# Reading a minibinder interface on ribonuclease P protein component 1

The binder covers a patch of β-strands on ribonuclease P protein component 1 from Thermoprotei, along with parts of the neighbouring loops and helices. On this surface, isoleucines and valines lie among charged arginines, lysines and glutamates. The binder, a miniprotein of 86 residues, meets it with its first and third helices.

Target sequence: MRHTRRNIFYHELIGLRIKIIEYPDKSLVGLTGLVIDETQKTLLIETNSGRRVRVLKANGVFQFMLPNKEKVIIRGVQILGRPEDRLKNIVR

Starting binder sequence: QSAPERFIDALFKVMEENKEEAGGLFRKDFRLLGNMLKSVQAEVKRMLKENGPDKSLERYADREFNKIVALINKIMEKIEEAKRNQ

Here is the predicted structure of the unmutated complex.
């Protein structure tokens, strides 16, 4: 299993299911879907209906579902940057 | 309503949803989490009233939200483990 609660910060987020826990645009709170793209500052989420929504990482709180069905709550500021850059931001 | 206050409210909601999912399990953990949320909420309100949003509030919120999120994730792991043992 490449993704765990402890190492999610080091792995790319594409392919994980996500729920928006908090975001400035309240119409997006509670939205669930699949992360289909990740940039340094954004996540692109596709819902089951095919709706695609791009969100800023820094402005939100997210819940990810790991491949092993475990859930993790992450503040979007903790996942700014690409996976390799996130490794540099986390105290070793 | 400020960003730290919105985050606190969202974390209270996450706590309540997981409390319901836990079905009465882990009461001490949820009591600790609830007390942490209430304490941080009070301090955020106090800091906003005294100084408004500033670097001190930002640093305080960052530290406390990290602790709260870590505890939430630990509780969620316990709930999932309990479900696997059913």
């Amino acid at each position: 299993m490449r993704h765990t609660r402890r190492n999610i910060f080091y792995h790319e987020l594409i392919g994980l299911r996500i729920k928006i826990i908090e975001y400035p645009d309240k119409s997006l709170v509670g939205l669930t879907g699949l992360v289909i793209d990740e940039t340094q500052k954004t996540l692109l989420i596709e819902t089951n209906s095919g709706r695609r929504v791009r969100v800023l990482k820094a402005n939100g709180v997210f819940q990810f579902m790991l491949p092993n069905k475990e859930k993790v709550i992450i503040r979007g500021v903790q996942i700014l940057g690409r996976p390799e850059d996130r490794l540099k931001n986390i105290v070793r | 309503q400020s960003a730290p206050e919105r985050f606190i409210d969202a974390l209270f909601k996450v706590m309540e949803e997981n409390k319901e999912e836990a079905g009465g399990l882990f009461r001490k953990d949820f009591r600790l989490l609830g007390n942490m949320l209430k304490s941080v909420q009070a301090e955020v309100k106090r800091m906003l009233k005294e100084n408004g949003p500033d670097k001190s509030l930002e640093r305080y919120a960052d530290r406390e939200f990290n602790k709260i999120v870590a505890l939430i994730n630990k509780i969620m792991e316990k709930i999932e483990e309990a479900k696997r043992n059913q």

All the structures and binding outcomes described here come from computation, and none has been measured. Each variant adds one mutation to the baseline, the best design up to that point, and is compared with it.

## V69L

How would V69L change the binder's engagement with the target?

Prediction: It weakens engagement. In the starting design, V69 on binder helix 3 rests against target I73 and R75. With leucine there, the binder cannot be placed reliably, so its new contacts are unknown. Both side chains are hydrophobic, which suggests that the trouble lies in leucine's extra length or different branching.

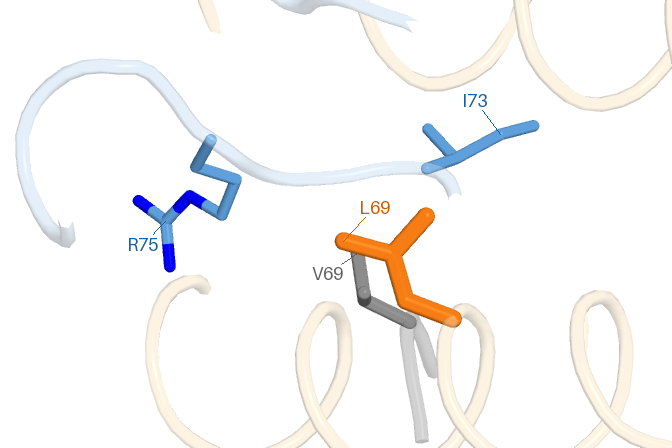
V69L beside target I73 and R75, with the old side chain in gray, the new one in orange and target residues in blue. Only one of the repeated predictions is pictured each time, with dashes for its possible hydrogen bonds; some don't hold up in repeat predictions, and the text doesn't count them.

## N18Q

Is binding to the target preserved, improved, or reduced following N18Q?

Prediction: Reduced. Neither asparagine nor glutamine at this helix 1 position keeps up a contact with the target. Nearby, however, binder V14 loses its packing against target I73, and binder E21 loses its salt bridge to target K71. The longer side chain may act indirectly, by changing how the helix sits.

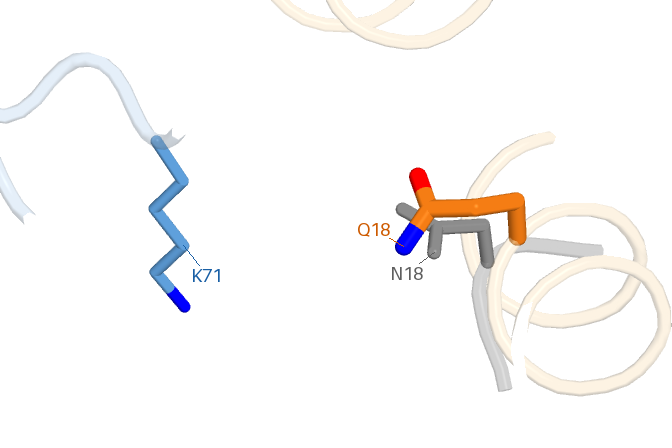
N18Q, shown with target K71.

## N73W

Is binding to the target enhanced by the N73W variant?

Prediction: No, it is greatly diminished. N73 on binder helix 3 lies against target V72 and I73 and hydrogen-bonds to the backbone of I73. The tryptophan variant has no dependable binding position. A large ring probably cannot fit where the small amide approaches the strand so closely.

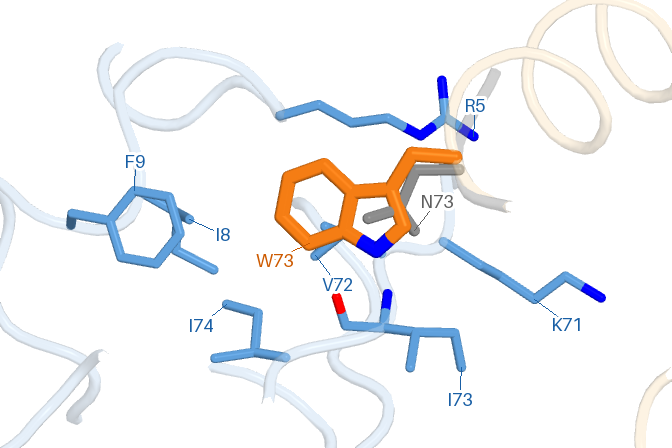
N73W laid onto the baseline's pose, among target R5, I8, F9 and K71 to I74.

## E80H

Would you expect E80H to loosen this binder's hold on the target?

Prediction: No, it tightens it. E80, late in binder helix 3, hydrogen-bonds to the backbone of target K71, but it also presses against target E70, bringing two negative charges together. Histidine bonds to the backbone of target N68 instead and lies against K69 and E70. Binder N73 also gains contact with target R5.

The likely benefit is a compact, mostly neutral ring that removes the repulsion while still packing and hydrogen-bonding. E80H joins the baseline.

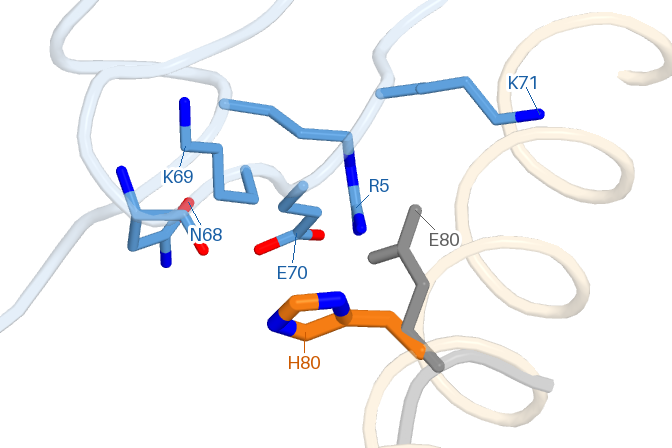
E80H with target R5, N68, K69, E70 and K71.

## D62M

How would D62M change the binder's engagement with the target?

Prediction: It weakens engagement sharply. D62 on binder helix 3 forms a salt bridge with target R75, which uncharged methionine only grazes. Binder F65 and V69 also lose their packing on that arginine, and binder A10 parts from target E22. The aspartate may therefore both attract the flexible arginine and hold it where other side chains can reach it.

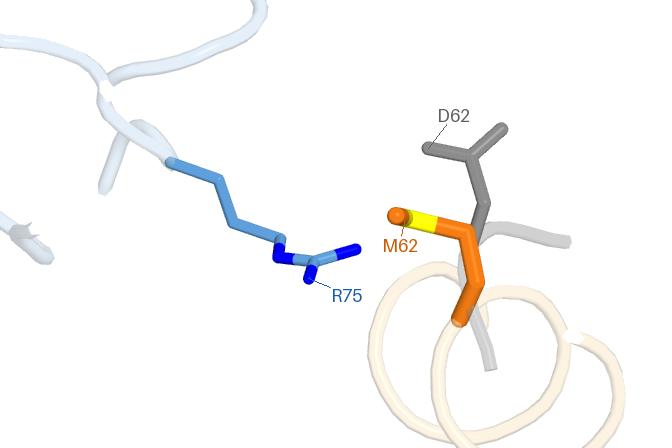
D62M next to target R75.

## H80K

Is binding preserved, improved, or reduced following H80K?

Prediction: Greatly reduced. Binder H80 touches target N68, K69 and E70, whereas the lysine variant yields no trustworthy arrangement of the complex. A positive charge might seem a natural partner for target E70, but that glutamate is flanked by K69 and K71. This mixed patch plausibly suits a neutral ring better than a full charge of either sign.

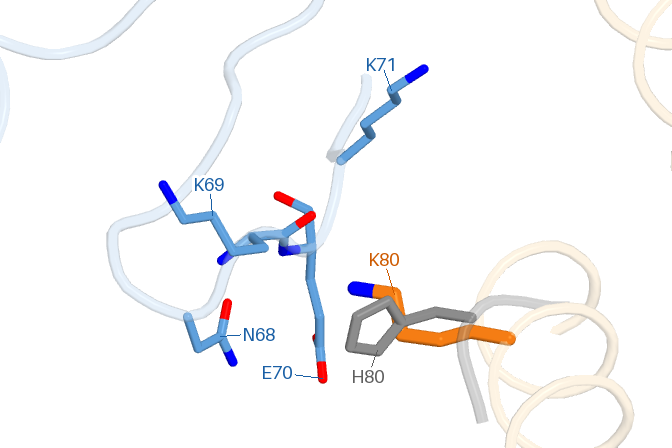
H80K beside target N68, K69, E70 and K71.

## E21K

Is binding to the target enhanced by the E21K variant?

Prediction: No, it is severely diminished. E21 on binder helix 1 pairs with target K71 in a salt bridge. After the charge reversal, the binder's placement becomes uncertain. The simplest reading is that an attraction has turned into repulsion between two lysines.

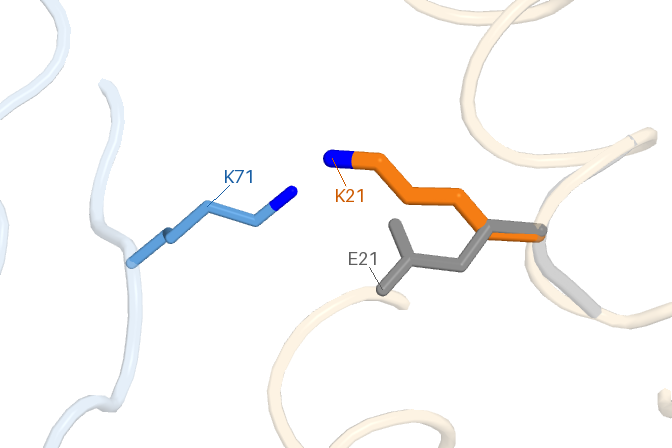
E21K laid onto the baseline's pose, near target K71.

## F7T

Would you expect F7T to loosen the binder's hold?

Prediction: No, the hold tightens. F7 on binder helix 1 leans on target E22 and V61, while the smaller threonine hardly reaches either. No new contact appears, so the contacts do not explain the gain. Perhaps a small polar group is easier to accommodate beside the glutamate than a bulky hydrophobic ring. F7T is carried forward alongside E80H.

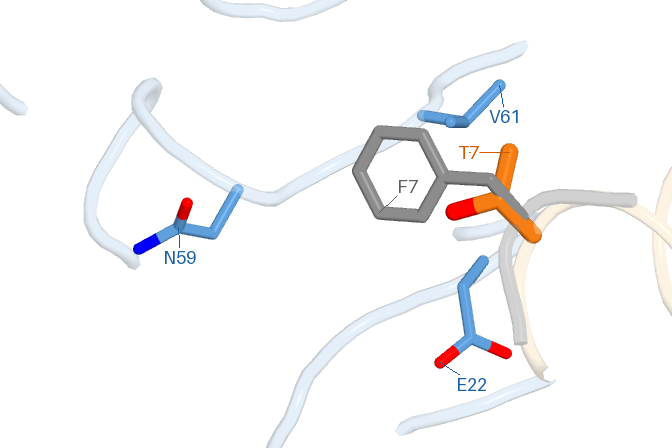
F7T with target E22, N59 and V61.

## E77Y

How would E77Y change the binder's engagement with the target?

Prediction: It strengthens engagement. In the baseline, E77 on binder helix 3 sits against the like-charged target E70. Tyrosine keeps that contact without the charge and also reaches target R5. As at binder position 80, the gain probably comes from exchanging a repelled carboxylate for a polar ring with a broad packing surface. The baseline is now F7T+E77Y+E80H.

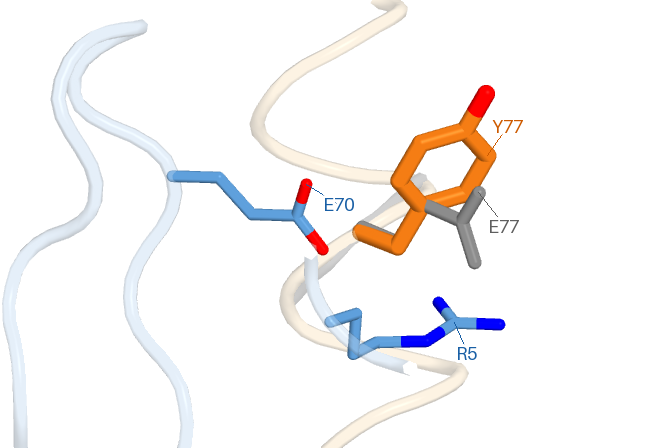
E77Y beside target R5 and E70.

## D62P

Is binding to the target preserved, improved, or reduced following D62P?

Prediction: Reduced by a wide margin. In this baseline, binder D62 holds target R75 through both a salt bridge and a backbone hydrogen bond. Proline makes no lasting contact and, lacking a backbone NH, may also distort helix 3. Binder A10, V69 and Y77 lose contact with target E22, R75 and R5, respectively. A new salt bridge from binder E58 to target R75 and new packing of binder H80 against target N68 do not compensate.

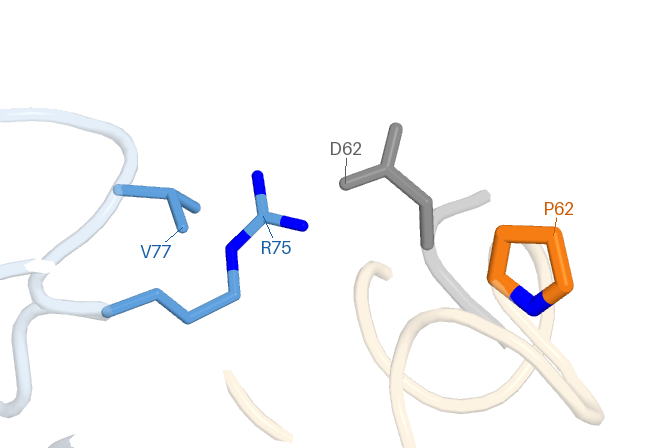
D62P near target R75 and V77.

## R6I

Does the R6I variant enhance binding to the target?

Prediction: No, binding is much diminished. R6 on binder helix 1 forms a salt bridge with target E22, although it also lies near the positive target K26. Isoleucine removes both charge interactions and simply rests against E22, while binder Y77 loses contact with target R5. The salt bridge seems to be worth more than the nearby repulsion costs.

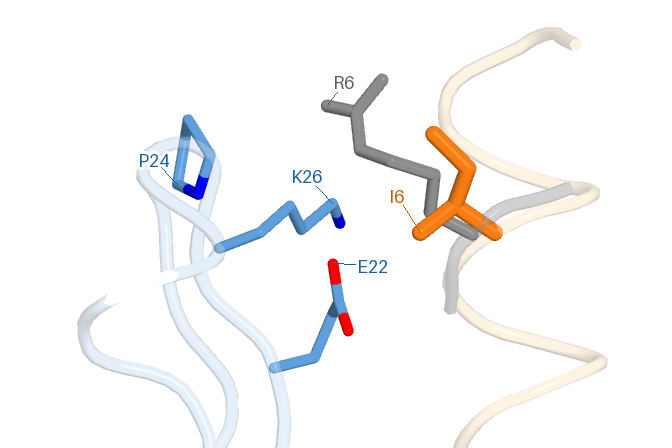
R6I with target E22, P24 and K26.

## M76L

Would you expect M76L to loosen this binder's hold on the target?

Prediction: No, the hold is about the same. M76 on binder helix 3 stretches across target K71, V72 and I73, of which the shorter leucine reaches only K71. Gains elsewhere may offset this: binder N18 hydrogen-bonds to target K71, and binder I72 and H80 settle against target I73 and N68, respectively. The baseline keeps its methionine.

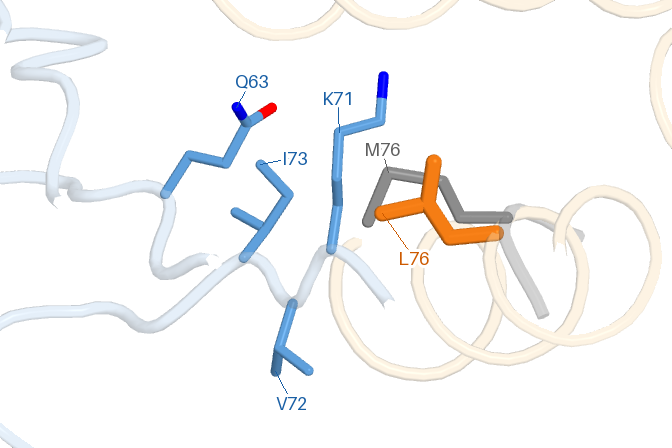
M76L with target Q63, K71, V72 and I73.

## N73S

How would N73S change the binder's engagement with the target?

Prediction: It weakens engagement greatly. Like binder N73, serine hydrogen-bonds to the backbone of target I73 and touches V72, but it trades packing on I73 for contact with target R5. Binder I72 gains packing on target I73, while binder A10 and Y77 lose target E22 and R5, respectively.

The hydrogen bond alone appears insufficient. Since both a larger and a smaller residue fare poorly, asparagine's particular reach and shape probably matter.

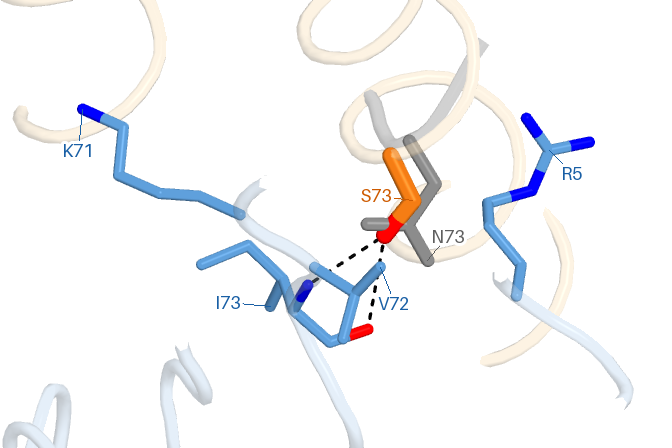
N73S among target R5, K71, V72 and I73.

## D62Y

Is binding preserved, improved, or reduced following D62Y?

Prediction: Reduced. Tyrosine retains the backbone hydrogen bond to target R75 and lies against the arginine, but the salt bridge is gone, as is the contact of binder Y77 with target R5. The remaining grip on R75 may explain why this setback is milder than those with methionine or proline. All three replacements lack aspartate's negative charge.

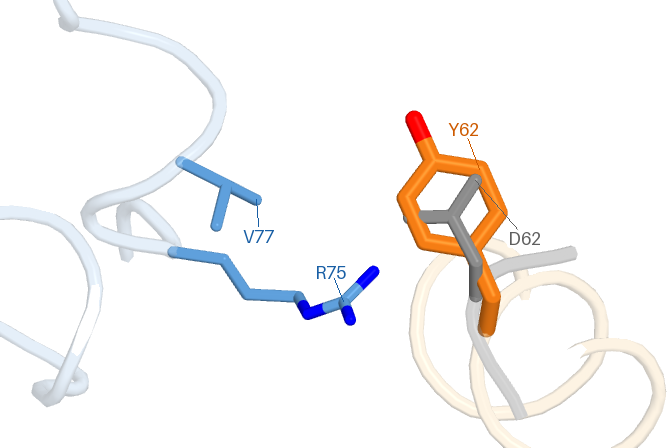
D62Y near target R75 and V77.

## I72L

Is binding to the target enhanced by the I72L variant?

Prediction: No, it is essentially unaltered. I72 on binder helix 3 only brushes target I73. Leucine makes fuller contact, but binder M76 loses its packing on target V72. The two changes seem to cancel, and isoleucine stays in the baseline.

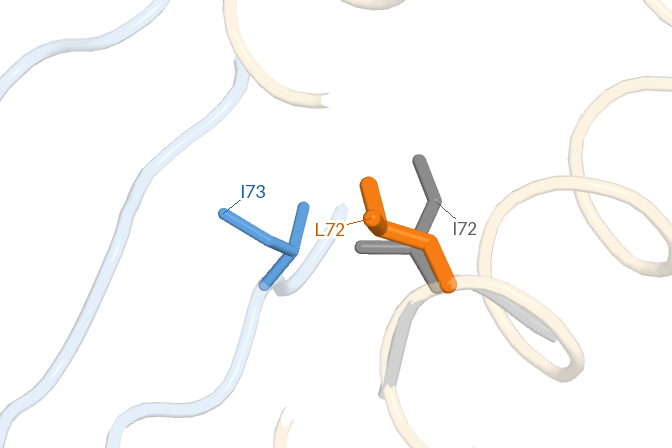
I72L next to target I73.

## F65E

Would you expect F65E to loosen the binder's hold?

Prediction: Yes, it loosens drastically. F65 on binder helix 3 lays its ring against target R75. Glutamate could in principle pair with that arginine, but the binder adopts a different pose in which E65 touches target K41. The aromatic surface probably helps seat the binder in a way that another negative charge cannot.

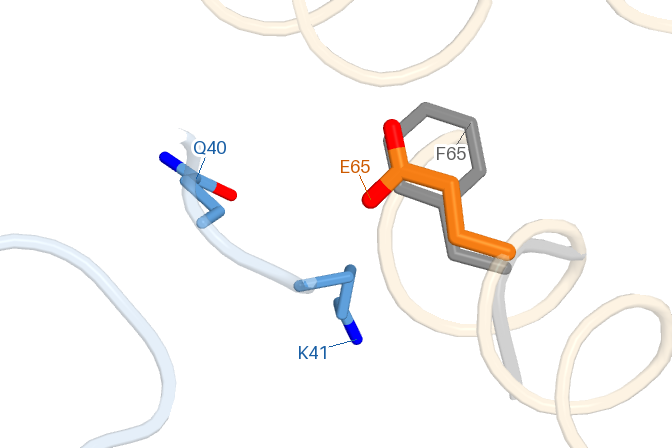
F65E near target Q40 and K41, with the baseline binder laid onto the new pose.

## N73W in the F7T+E77Y+E80H background

How would N73W change engagement now that the baseline carries three mutations?

Prediction: It again weakens engagement severely. Binder N73 still nestles against target V72 and I73 and bonds to the I73 backbone, and tryptophan again leaves the complex without a reliable structure. The changes elsewhere apparently create no room for it.

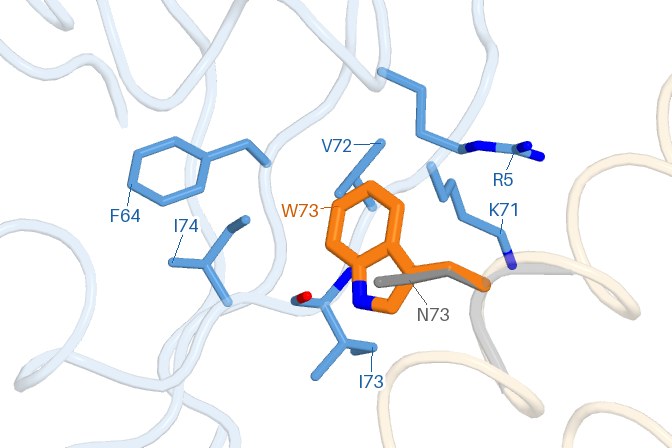
N73W laid onto the baseline's pose, among target R5, F64 and K71 to I74.

## A10E

Is binding to the target preserved, improved, or reduced following A10E?

Prediction: Strongly reduced. A10 on binder helix 1 fits against target I21 and E22. Glutamate still touches I21 but brings its negative charge close to E22, and binder Y77 loses contact with target R5. Repulsion in a closely packed spot is the likely cause, and alanine is retained.

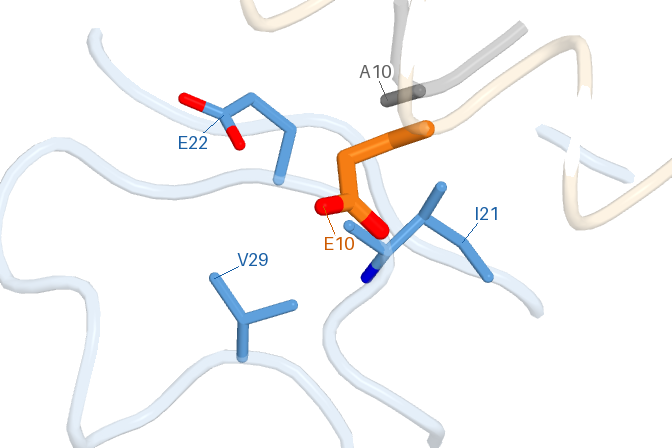
A10E with target I21, E22 and V29.

## The resulting design

The best design overall is F7T+E77Y+E80H. It is predicted to bind far better than the starting binder, and its interface is modelled with confidence.

Final binder sequence: QSAPERTIDALFKVMEENKEEAGGLFRKDFRLLGNMLKSVQAEVKRMLKENGPDKSLERYADREFNKIVALINKIMYKIHEAKRNQ

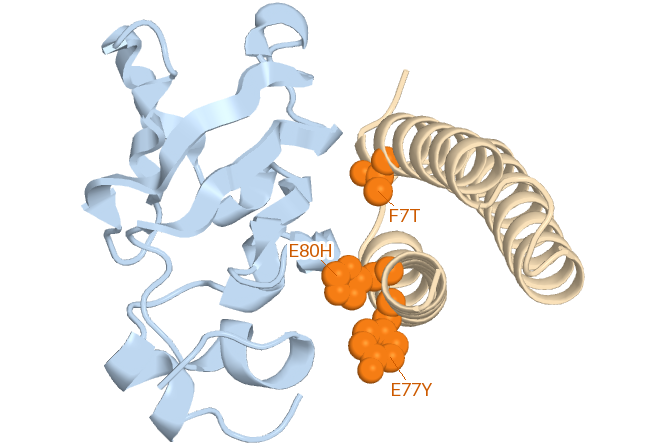
The final complex, with the target in pale blue, the binder in pale orange and the side chains of F7T+E77Y+E80H as orange spheres.

## What this target wants from a binder

The predictions favor a close fit between binder helix 3 and the target strand around I73. Binder N73 supplies both packing and a hydrogen bond to the backbone, flanked by compact V69 and hydrophobic M76. Leucine is tolerated at binder positions 72 and 76 but disfavored at 69, and neither serine nor tryptophan stands in for N73.

Around this core, they favor three salt bridges: binder R6 to target E22, binder E21 to target K71, and binder D62 to target R75. That last arginine also receives aromatic packing from binder F65 and a hydrogen bond from binder N66, a position that no variant tests. Near target E70, the preferred side chains are polar rings, with tyrosine at binder position 77 and histidine at 80. Near target E22, small uncharged residues suit binder positions 7 and 10.

For predicted binding, avoid breaking those salt bridges, placing glutamate at binder positions 10, 65, 77 or 80, or putting lysine at 80. An opposite charge nearby does not guarantee a gain, and even a residue with no lasting target contact, such as binder N18, can be costly to change.